# Nanobody mutations at the surface of an ArsR-type domain

The target is an HTH ArsR-type domain-containing protein from Armatimonadota, and the sequence used may represent a single domain of it. The binder is a 122-residue nanobody (VHH), numbered sequentially rather than by an antibody scheme. All structures, and all gains, losses or ties in binding, are computed rather than measured.

Target sequence: MNDIVLLGKALSDPTRVRILHALLHSDLCVCEMVDALELGQSTLSAHLQTIRQAGIVETSRRHKMVSYSLAEEARQLIAPIFRLSEPALSADHRLTRDCSRIQERLGLRSHGQCIYGPGQLDRGEDTKK

Starting nanobody: QVQLVESGGGLVQAGGSLRLSCAASGLTGFGARMGWFRQAPGKEREFVAAIRWSGSTYYADSVKGRFTISRDNSKNTQYLQMNSLKPEDTAVYYCAAILYPTSSYGEDFDYWGQGTQVTVSS

Predicted complex (target, then binder):
Amino acid sequence: MNDIVLLGKALSDPTRVRILHALLHSDLCVCEMVDALELGQSTLSAHLQTIRQAGIVETSRRHKMVSYSLAEEARQLIAPIFRLSEPALSADHRLTRDCSRIQERLGLRSHGQCIYGPGQLDRGEDTKK
Amino acid sequence: QVQLVESGGGLVQAGGSLRLSCAASGLTGFGARMGWFRQAPGKEREFVAAIRWSGSTYYADSVKGRFTISRDNSKNTQYLQMNSLKPEDTAVYYCAAILYPTSSYGEDFDYWGQGTQVTVSS
Repeated sequence: MNDIVLLGKALSDPTRVRILHALLHSDLCVCEMVDALELGQSTLSAHLQTIRQAGIVETSRRHKMVSYSLAEEARQLIAPIFRLSEPALSADHRLTRDCSRIQERLGLRSHGQCIYGPGQLDRGEDTKK
Repeated sequence: QVQLVESGGGLVQAGGSLRLSCAASGLTGFGARMGWFRQAPGKEREFVAAIRWSGSTYYADSVKGRFTISRDNSKNTQYLQMNSLKPEDTAVYYCAAILYPTSSYGEDFDYWGQGTQVTVSS
């Protein structure tokens, strides 16, 4: 019972859906998620805490960075939901932008590790307002 | 609309090499896992190799040491380098991809290419 409720809580926020969507594709460090999802670090940390308390993610320390990944058991529950929604998710402009930015960050890894901190990339996309 | 397009198949003598390519289009980001299957006439489709978005790879026992899978995430393209080919490798080779896998190291895939013929003559 409690595991289902905590899963529901994790999925009940658009930002957490975006985080989980990203983690379905790859483990990510905090700096990659902050930059790719265009979130404030404190906002991201609060969402990650909610997701972690649900038992949905695992962390590992790789060199000097903390990496987040989906726990395999949670992936089995979450992936079918996203798969059933795939057409709507593919049409979603925010998720498309998220994926593009994630792909760019991951192409910048060195020997499989994150080397650029938050905001170290100039994409020319921060000129609004 | 996801489309997978294989290329690089053909006829080769036993002991030879081929490099297959699979370009994916219409993926929202990148396939979390891409892979290759093959099917010889009258046989079931069998798993050959897979590569995760992270670069981690795994292979069927029958091809380990001879085949190498790789991917270029920036192009949504994967490659299968096939060395030391045997007549038993003759099959139609299918590219596969999945966006939302239920496990990190599985053989489940949602999207399939049309296949490319590989023929290994003795």

The site is mostly helical, comprising target residues H21 to H25 with the adjoining loop, a stretch from E72 to S90, and another around C99 to L106. Each candidate is built on the current lead and compared with it. Mutated positions always belong to the binder, and the residues they contact belong to the target.

## CDR3 and neighbouring CDR2

The first candidate is L99->V/T102->S. In CDR3, L99 rests against E86 and T102 against P80. As for this pair, the binder ends up binding better in the prediction, and it becomes the current lead. V99 keeps the E86 contact, while S102 hydrogen-bonds to R83. Losing a methyl group may free the hydroxyl to reach the arginine, although neither mutation is tested alone.

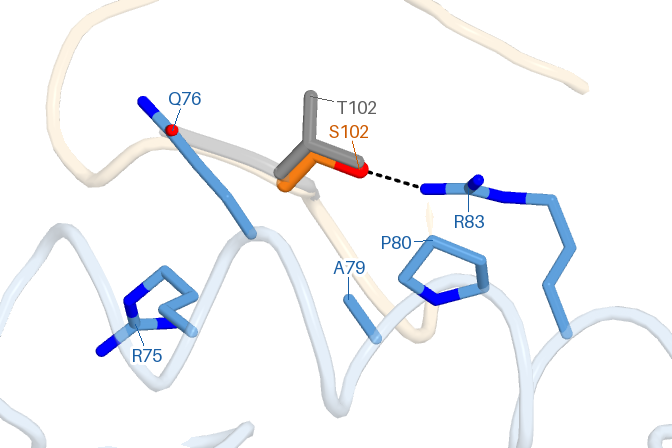
T102->S near target P80 and R83, with the old side chain gray, the new one orange and target residues blue. Throughout, dashed lines are the polar contacts of just the one model drawn; the description keeps to bonds found in a majority of the models.

In R52->H/P101->Y, the CDR2 arginine being replaced forms a salt bridge with D27 but also lies near the like-charged R75. P101 in CDR3 only grazes L24, R75, A79 and R83. This variant's engagement with the target likely fades sharply, and no reliable complex is modelled. A tyrosine may crowd the site or remove the proline's restraint on the loop.

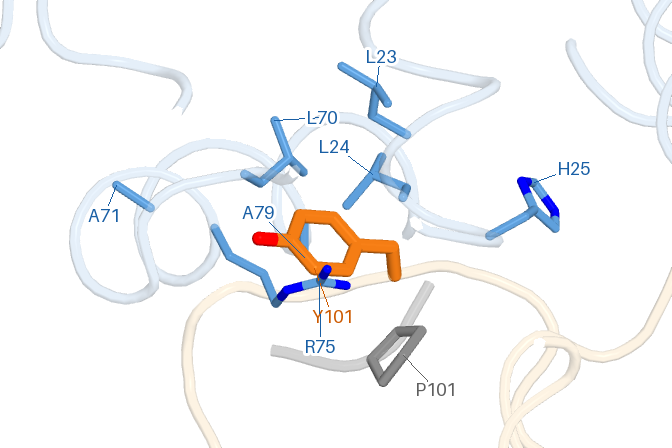
P101->Y near target L24, R75 and A79, with the variant superposed on the lead's pose.

## CDR1 and CDR2 around target C99

The candidate G29->F/W53->Y alters a CDR1 glycine that brushes H25, C99 and Q103, and a CDR2 tryptophan that lies against those residues, I102 and L106. Owing to these mutations, the modelled complex strengthens, and both are carried forward. F29 packs against C99. Y53 retains H25, Q103 and L106 and hydrogen-bonds to the C99 backbone. These additions may outweigh the loss of a backbone hydrogen bond from binder framework residue N73 to Q103.

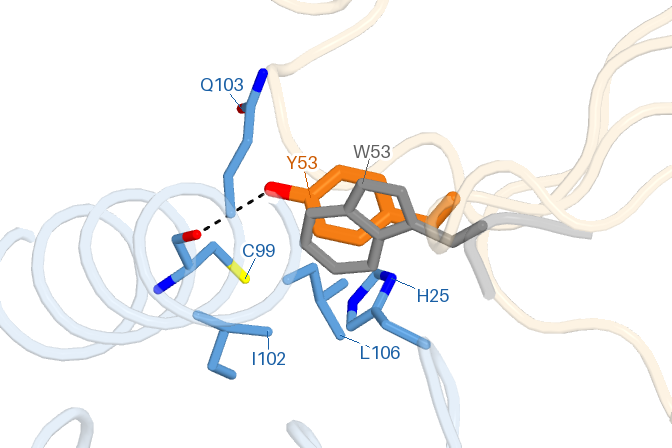
W53->Y among target H25, C99, I102, Q103 and L106.

It is F30->K/Y53->L that is evaluated next. F30 in CDR1 lies against H21, H25, L95 and C99, and Y53 holds the contacts just described. The result is predicted to be a much looser binder than the current lead. The nanobody docks differently, with K30 only skimming L106 and G107, and L53 meeting R62 and G112. Lysine is probably a poor substitute for an aromatic ring on this partly nonpolar patch.

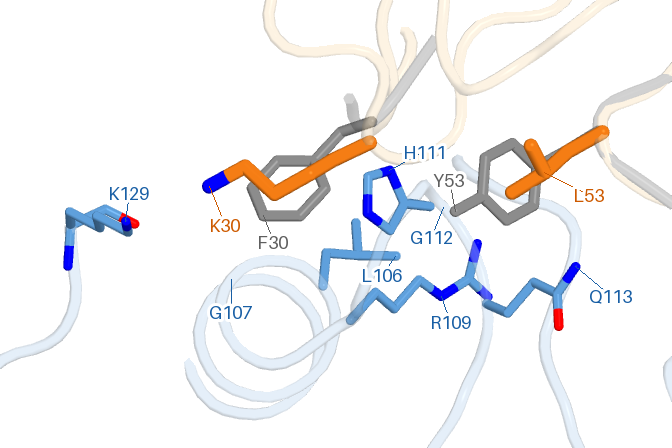
Y53->L/F30->K near target L106, G107 and G112, with the lead superposed on the variant's pose.

## The surroundings of binder Y100

V99->K/Y100->I changes adjacent CDR3 residues. V99 touches E86. Y100 lies among H21, L24, F82, R83, E86 and L89, hydrogen-bonding to H21 and, through its backbone, to R83. With these mutations, the binder is expected to bind far less tightly, and it finds no dependable placement. Isoleucine lacks both the ring and the hydroxyl of tyrosine, which plausibly matters in so enclosed a position.

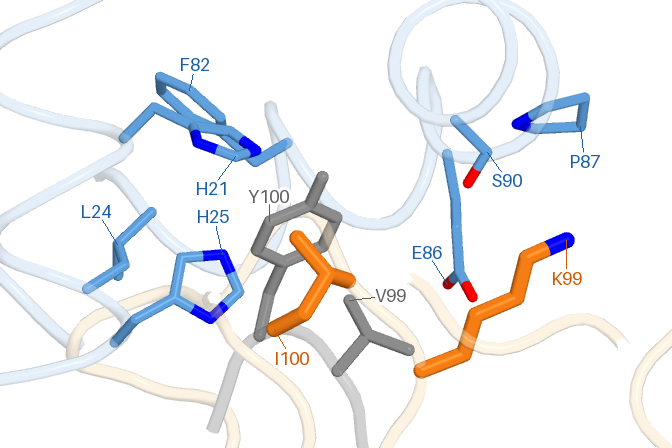
Y100->I/V99->K near target H21, L24, F82 and E86, with the variant superposed on the lead's pose.

F30->P/R52->S/Y100->Q replaces the phenylalanine beside H25 and C99, the arginine paired with D27, and the same tyrosine. As for this combination, predicted binding ends up much worse, and the docking is uncertain. Glutamine can form hydrogen bonds but offers little nonpolar surface to L24, F82 and L89. With both aromatic residues removed together, the loss cannot be assigned to either.

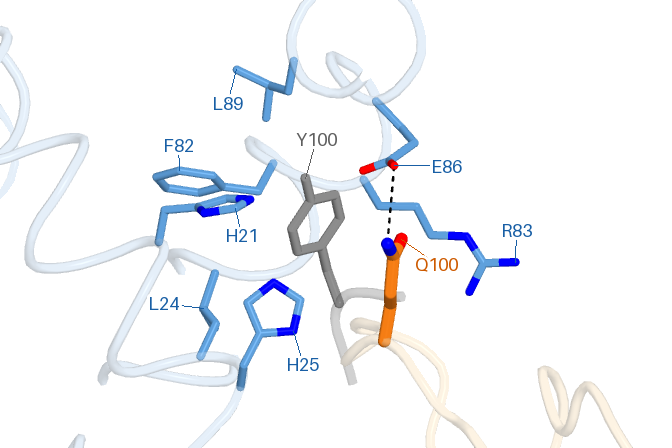
Y100->Q among target H21, L24, F82, R83, E86 and L89.

## Binder position 53 and target H25

F29->G/Y53->S removes the ring resting on C99 and the ring spanning H25, Q103 and L106. The variant's engagement with the target likely intensifies, making it the current lead. S53 hydrogen-bonds to the H25 backbone, and G29 is again peripheral. Binder F30 now reaches I102, binder T28 hydrogen-bonds to E86, and binder V99 moves from E86 to H25.

Because glycine is restored, this design differs from the first candidate only by W53->S, so the advance over that design belongs to the serine. A small side chain may leave F30 room to settle against the helix.

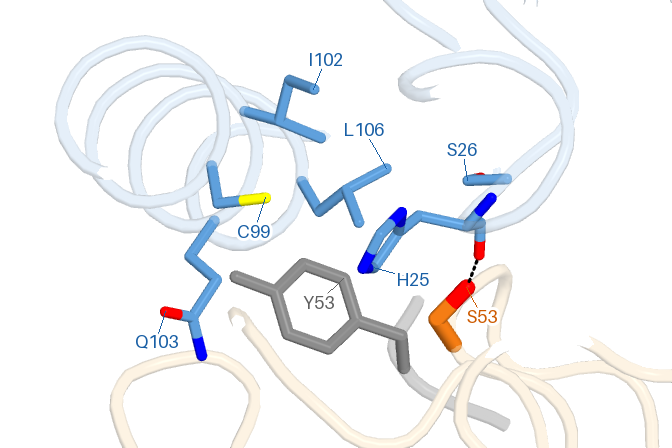
Y53->S near target H25, S26, Q103 and L106.

G31->A/S53->Y alters a CDR1 glycine with no persistent target contact and the serine bonded to H25. Owing to this pair, the complex is predicted to weaken, so the lead stands. A31 makes no lasting contact either. Y53 rests on L106 without the H25 hydrogen bond, and binder T28 leaves E86. This agrees with a preference for a small polar residue at 53.

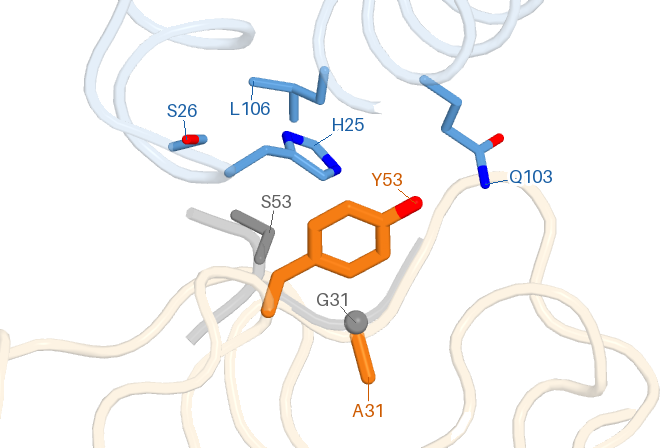
S53->Y/G31->A near target H25, Q103 and L106.

It is S53->L/V99->K that follows, replacing residues that both contact H25. The resulting binder is computed to be far looser than the current lead. L53 lies against H25 and L106, and K99 forms a salt bridge with E86, but binder T28 loses E86 and binder F30 loses I102. The new charge pair apparently cannot compensate for the missing serine hydrogen bond and the disturbed CDR1 packing.

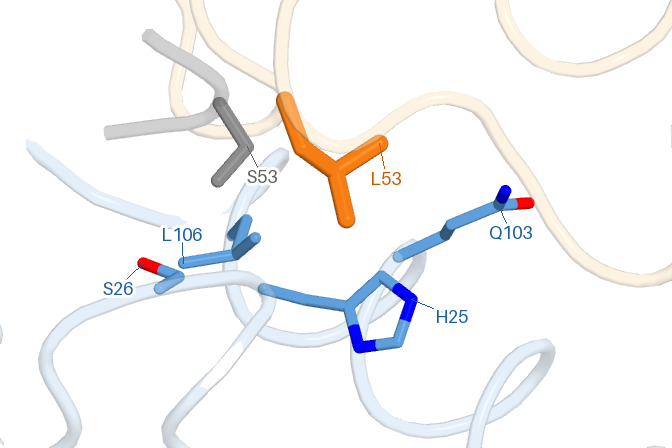
S53->L near target H25, S26 and L106.

## The flanks of CDR1 and CDR3

G29->M/V99->N/S104->N changes the glycine near C99, the valine against H25, and a CDR3 serine whose backbone and side chain both hydrogen-bond to E72. With these mutations, the binder is expected to bind much less tightly, and no credible pose emerges. Asparagine may have the wrong reach at 104 or be too polar at 99, but the causes cannot be separated.

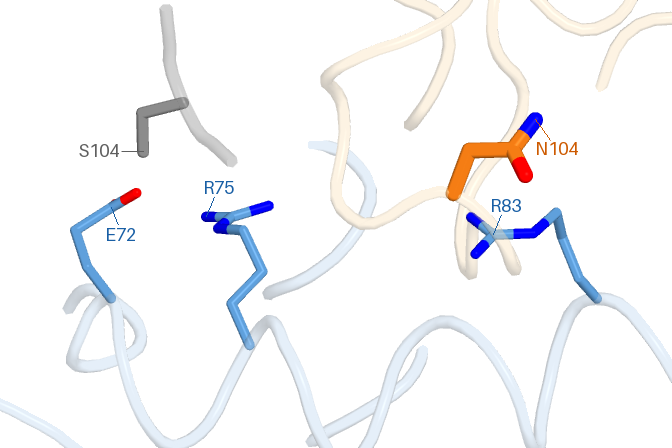
S104->N near target E72, R75 and R83, with the variant superposed on the lead's pose.

T28->V/S102->L/Y111->P replaces hydroxyl-bearing residues: T28 in CDR1 and Y111 in CDR3 hydrogen-bond to E86, and S102 to R83. As for this candidate, the binder ends up binding far worse in the model, without a trustworthy placement. None of the new side chains can hydrogen-bond to these charged residues, and proline may also distort the base of CDR3.

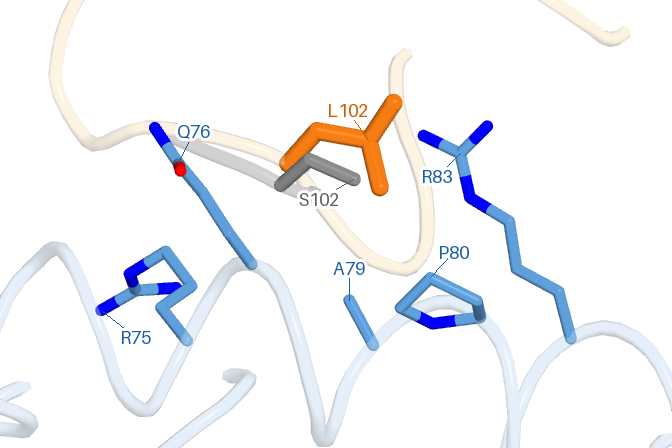
S102->L near target A79, P80 and R83.

In T28->L/F30->P, the original threonine contacts E86 and S90, while the phenylalanine spans H25, C99, I102, Q103 and L106. This variant's engagement likely fades steeply. The pose shifts, leaving L28 just grazing H25 and P30 against only H25 and L106. Binder L27 reaches L89 and S90, but binder R52 loses D27 and binder A32 loses H25. Proline is probably too small to cover the phenylalanine's patch.

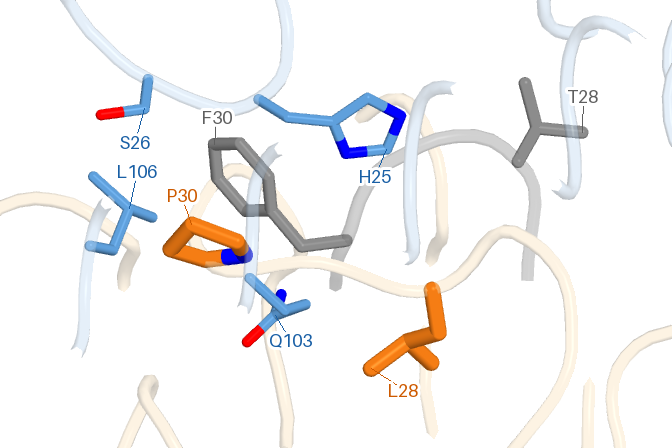
F30->P/T28->L near target H25, Q103 and L106, with the lead superposed on the variant's pose.

G29->S/A32->V/Y111->W alters the peripheral glycine, a CDR1 alanine against H25, and the tyrosine bonded to E86. Owing to these mutations, the computed complex weakens markedly. S29 only skims H25, and neither V32 nor W111 keeps a stable contact. Binder T28 also loses E86, and binder F30 loses L106. The added bulk at 32 or 111 may unseat the loops.

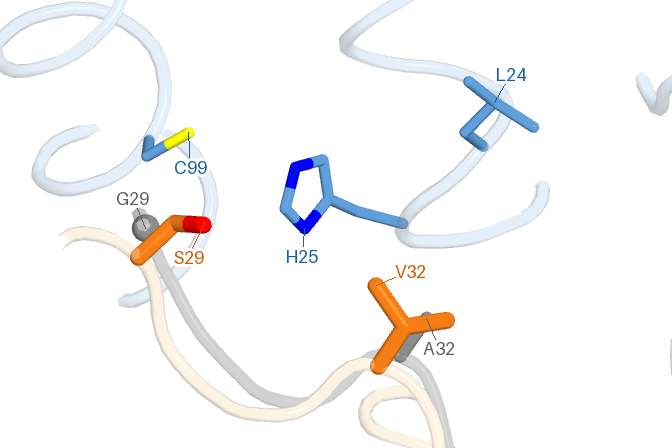
G29->S/A32->V near target L24, H25 and C99.

It is V99->L/S102->T that is evaluated next, restoring the starting residues where valine touches H25 and serine bonds to R83. The result is predicted to be a much looser binder than the current lead. L99 returns to E86 and T102 to P80, while binder T28 trades E86 for S90. The smaller pair is thus favored in both backgrounds, possibly because CDR3 fits closely here.

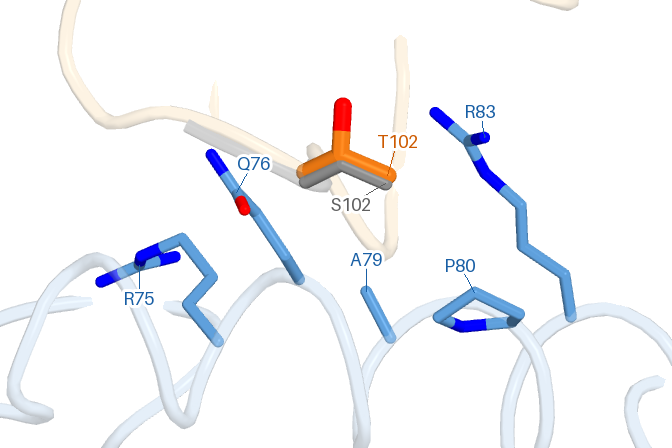
S102->T near target P80 and R83.

S104->V/D110->W replaces the serine bonded to E72 and a CDR3 aspartate that lightly contacts R83. With this pair, the binder is expected to bind far less tightly, and its position is unresolved. Valine has no hydroxyl to offer E72, and tryptophan substitutes bulk for a charge complementary to R83. Either could contribute.

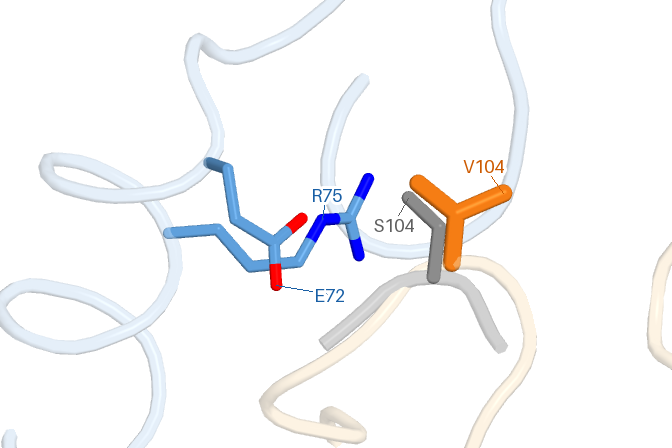
S104->V near target E72 and R75.

## CDR1 and CDR2 beside target H25 to D27

G29->S/G31->A/R52->P changes the glycine brushing H25 and C99, the glycine without a steady partner, and the arginine near D27 and R75. As for these mutations, predicted binding ends up better, and the candidate becomes the current lead. S29 hydrogen-bonds to H25 and packs against it and C99, while A31 and P52 make no lasting contacts. Binder S54 gains hydrogen bonds to S26 and the D27 backbone, although binder T28 leaves E86.

Removing the arginine sacrifices a salt bridge but may relieve repulsion from R75 and let CDR2 approach the target loop. S29 and A31 each appeared in a weaker candidate, so their effects may depend on the accompanying mutations.

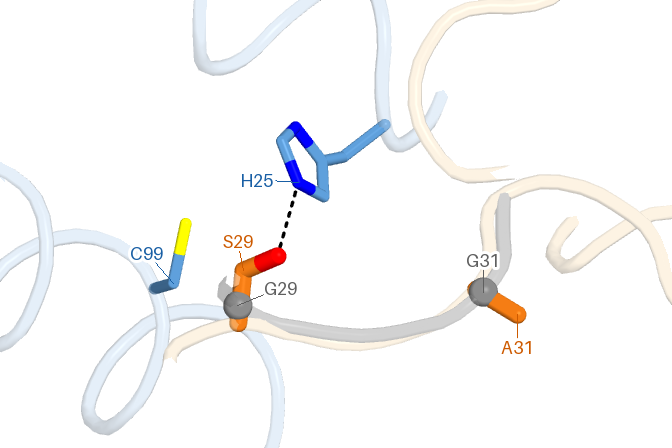
G29->S/G31->A near target H25 and C99.

P52->R/V99->Y replaces the non-contacting proline and the valine against H25. The variant's engagement with the target likely fades, and the lead is retained. R52 regains D27 along with its proximity to R75, and Y99 only grazes L24 and H25. Binder S29 loses H25, and binder S54 loses its bond to S26. These polar contacts may be worth more than the salt bridge, though the bulky tyrosine could also be responsible.

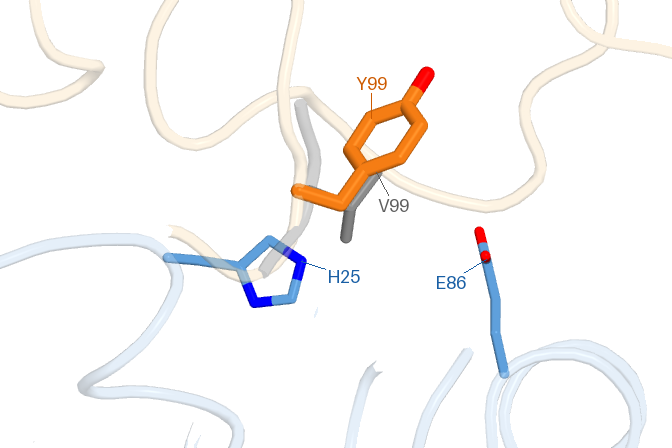
V99->Y near target H25 and E86.

## The complete interface

The best design carries G29->S/G31->A/R52->P/W53->S/L99->V/T102->S. It is predicted to bind far better than the starting nanobody, with a confidently modelled interface.

Final nanobody: QVQLVESGGGLVQAGGSLRLSCAASGLTSFAARMGWFRQAPGKEREFVAAIPSSGSTYYADSVKGRFTISRDNSKNTQYLQMNSLKPEDTAVYYCAAIVYPSSSYGEDFDYWGQGTQVTVSS

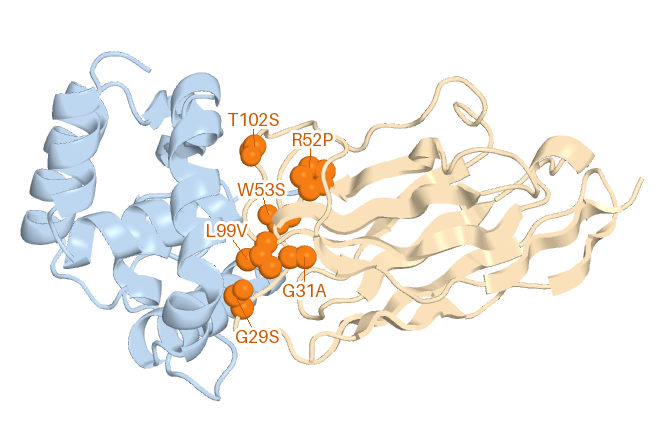
The whole final complex, with the target pale blue, the binder pale orange and side chains that differ from the start shown as orange spheres.

The predictions favor two aromatic anchors on the binder. Y100 sits among target H21, L24, H25, F82, R83, E86 and L89, and F30 covers target H25, C99, I102, Q103 and L106. Every candidate replacing either is predicted to bind much worse, though each also carries other mutations.

Around these anchors, small side chains are favored. Binder S29, S53 and S54 hydrogen-bond to the target's H25 to D27 segment, while binder A32 and V99 fit against H25. Binder S102 and D110 complement target R83, S104 pairs with target E72, and T28 bonds to the backbone of target S90. Proline at binder position 52 suits the final arrangement without a steady contact of its own.

The predictions argue against bulky residues at binder positions 53 and 99, and against nonpolar replacements for the hydroxyls facing target E72 and R83. They also caution against pursuing a salt bridge to target D27 or E86 at the expense of the close fit around H25.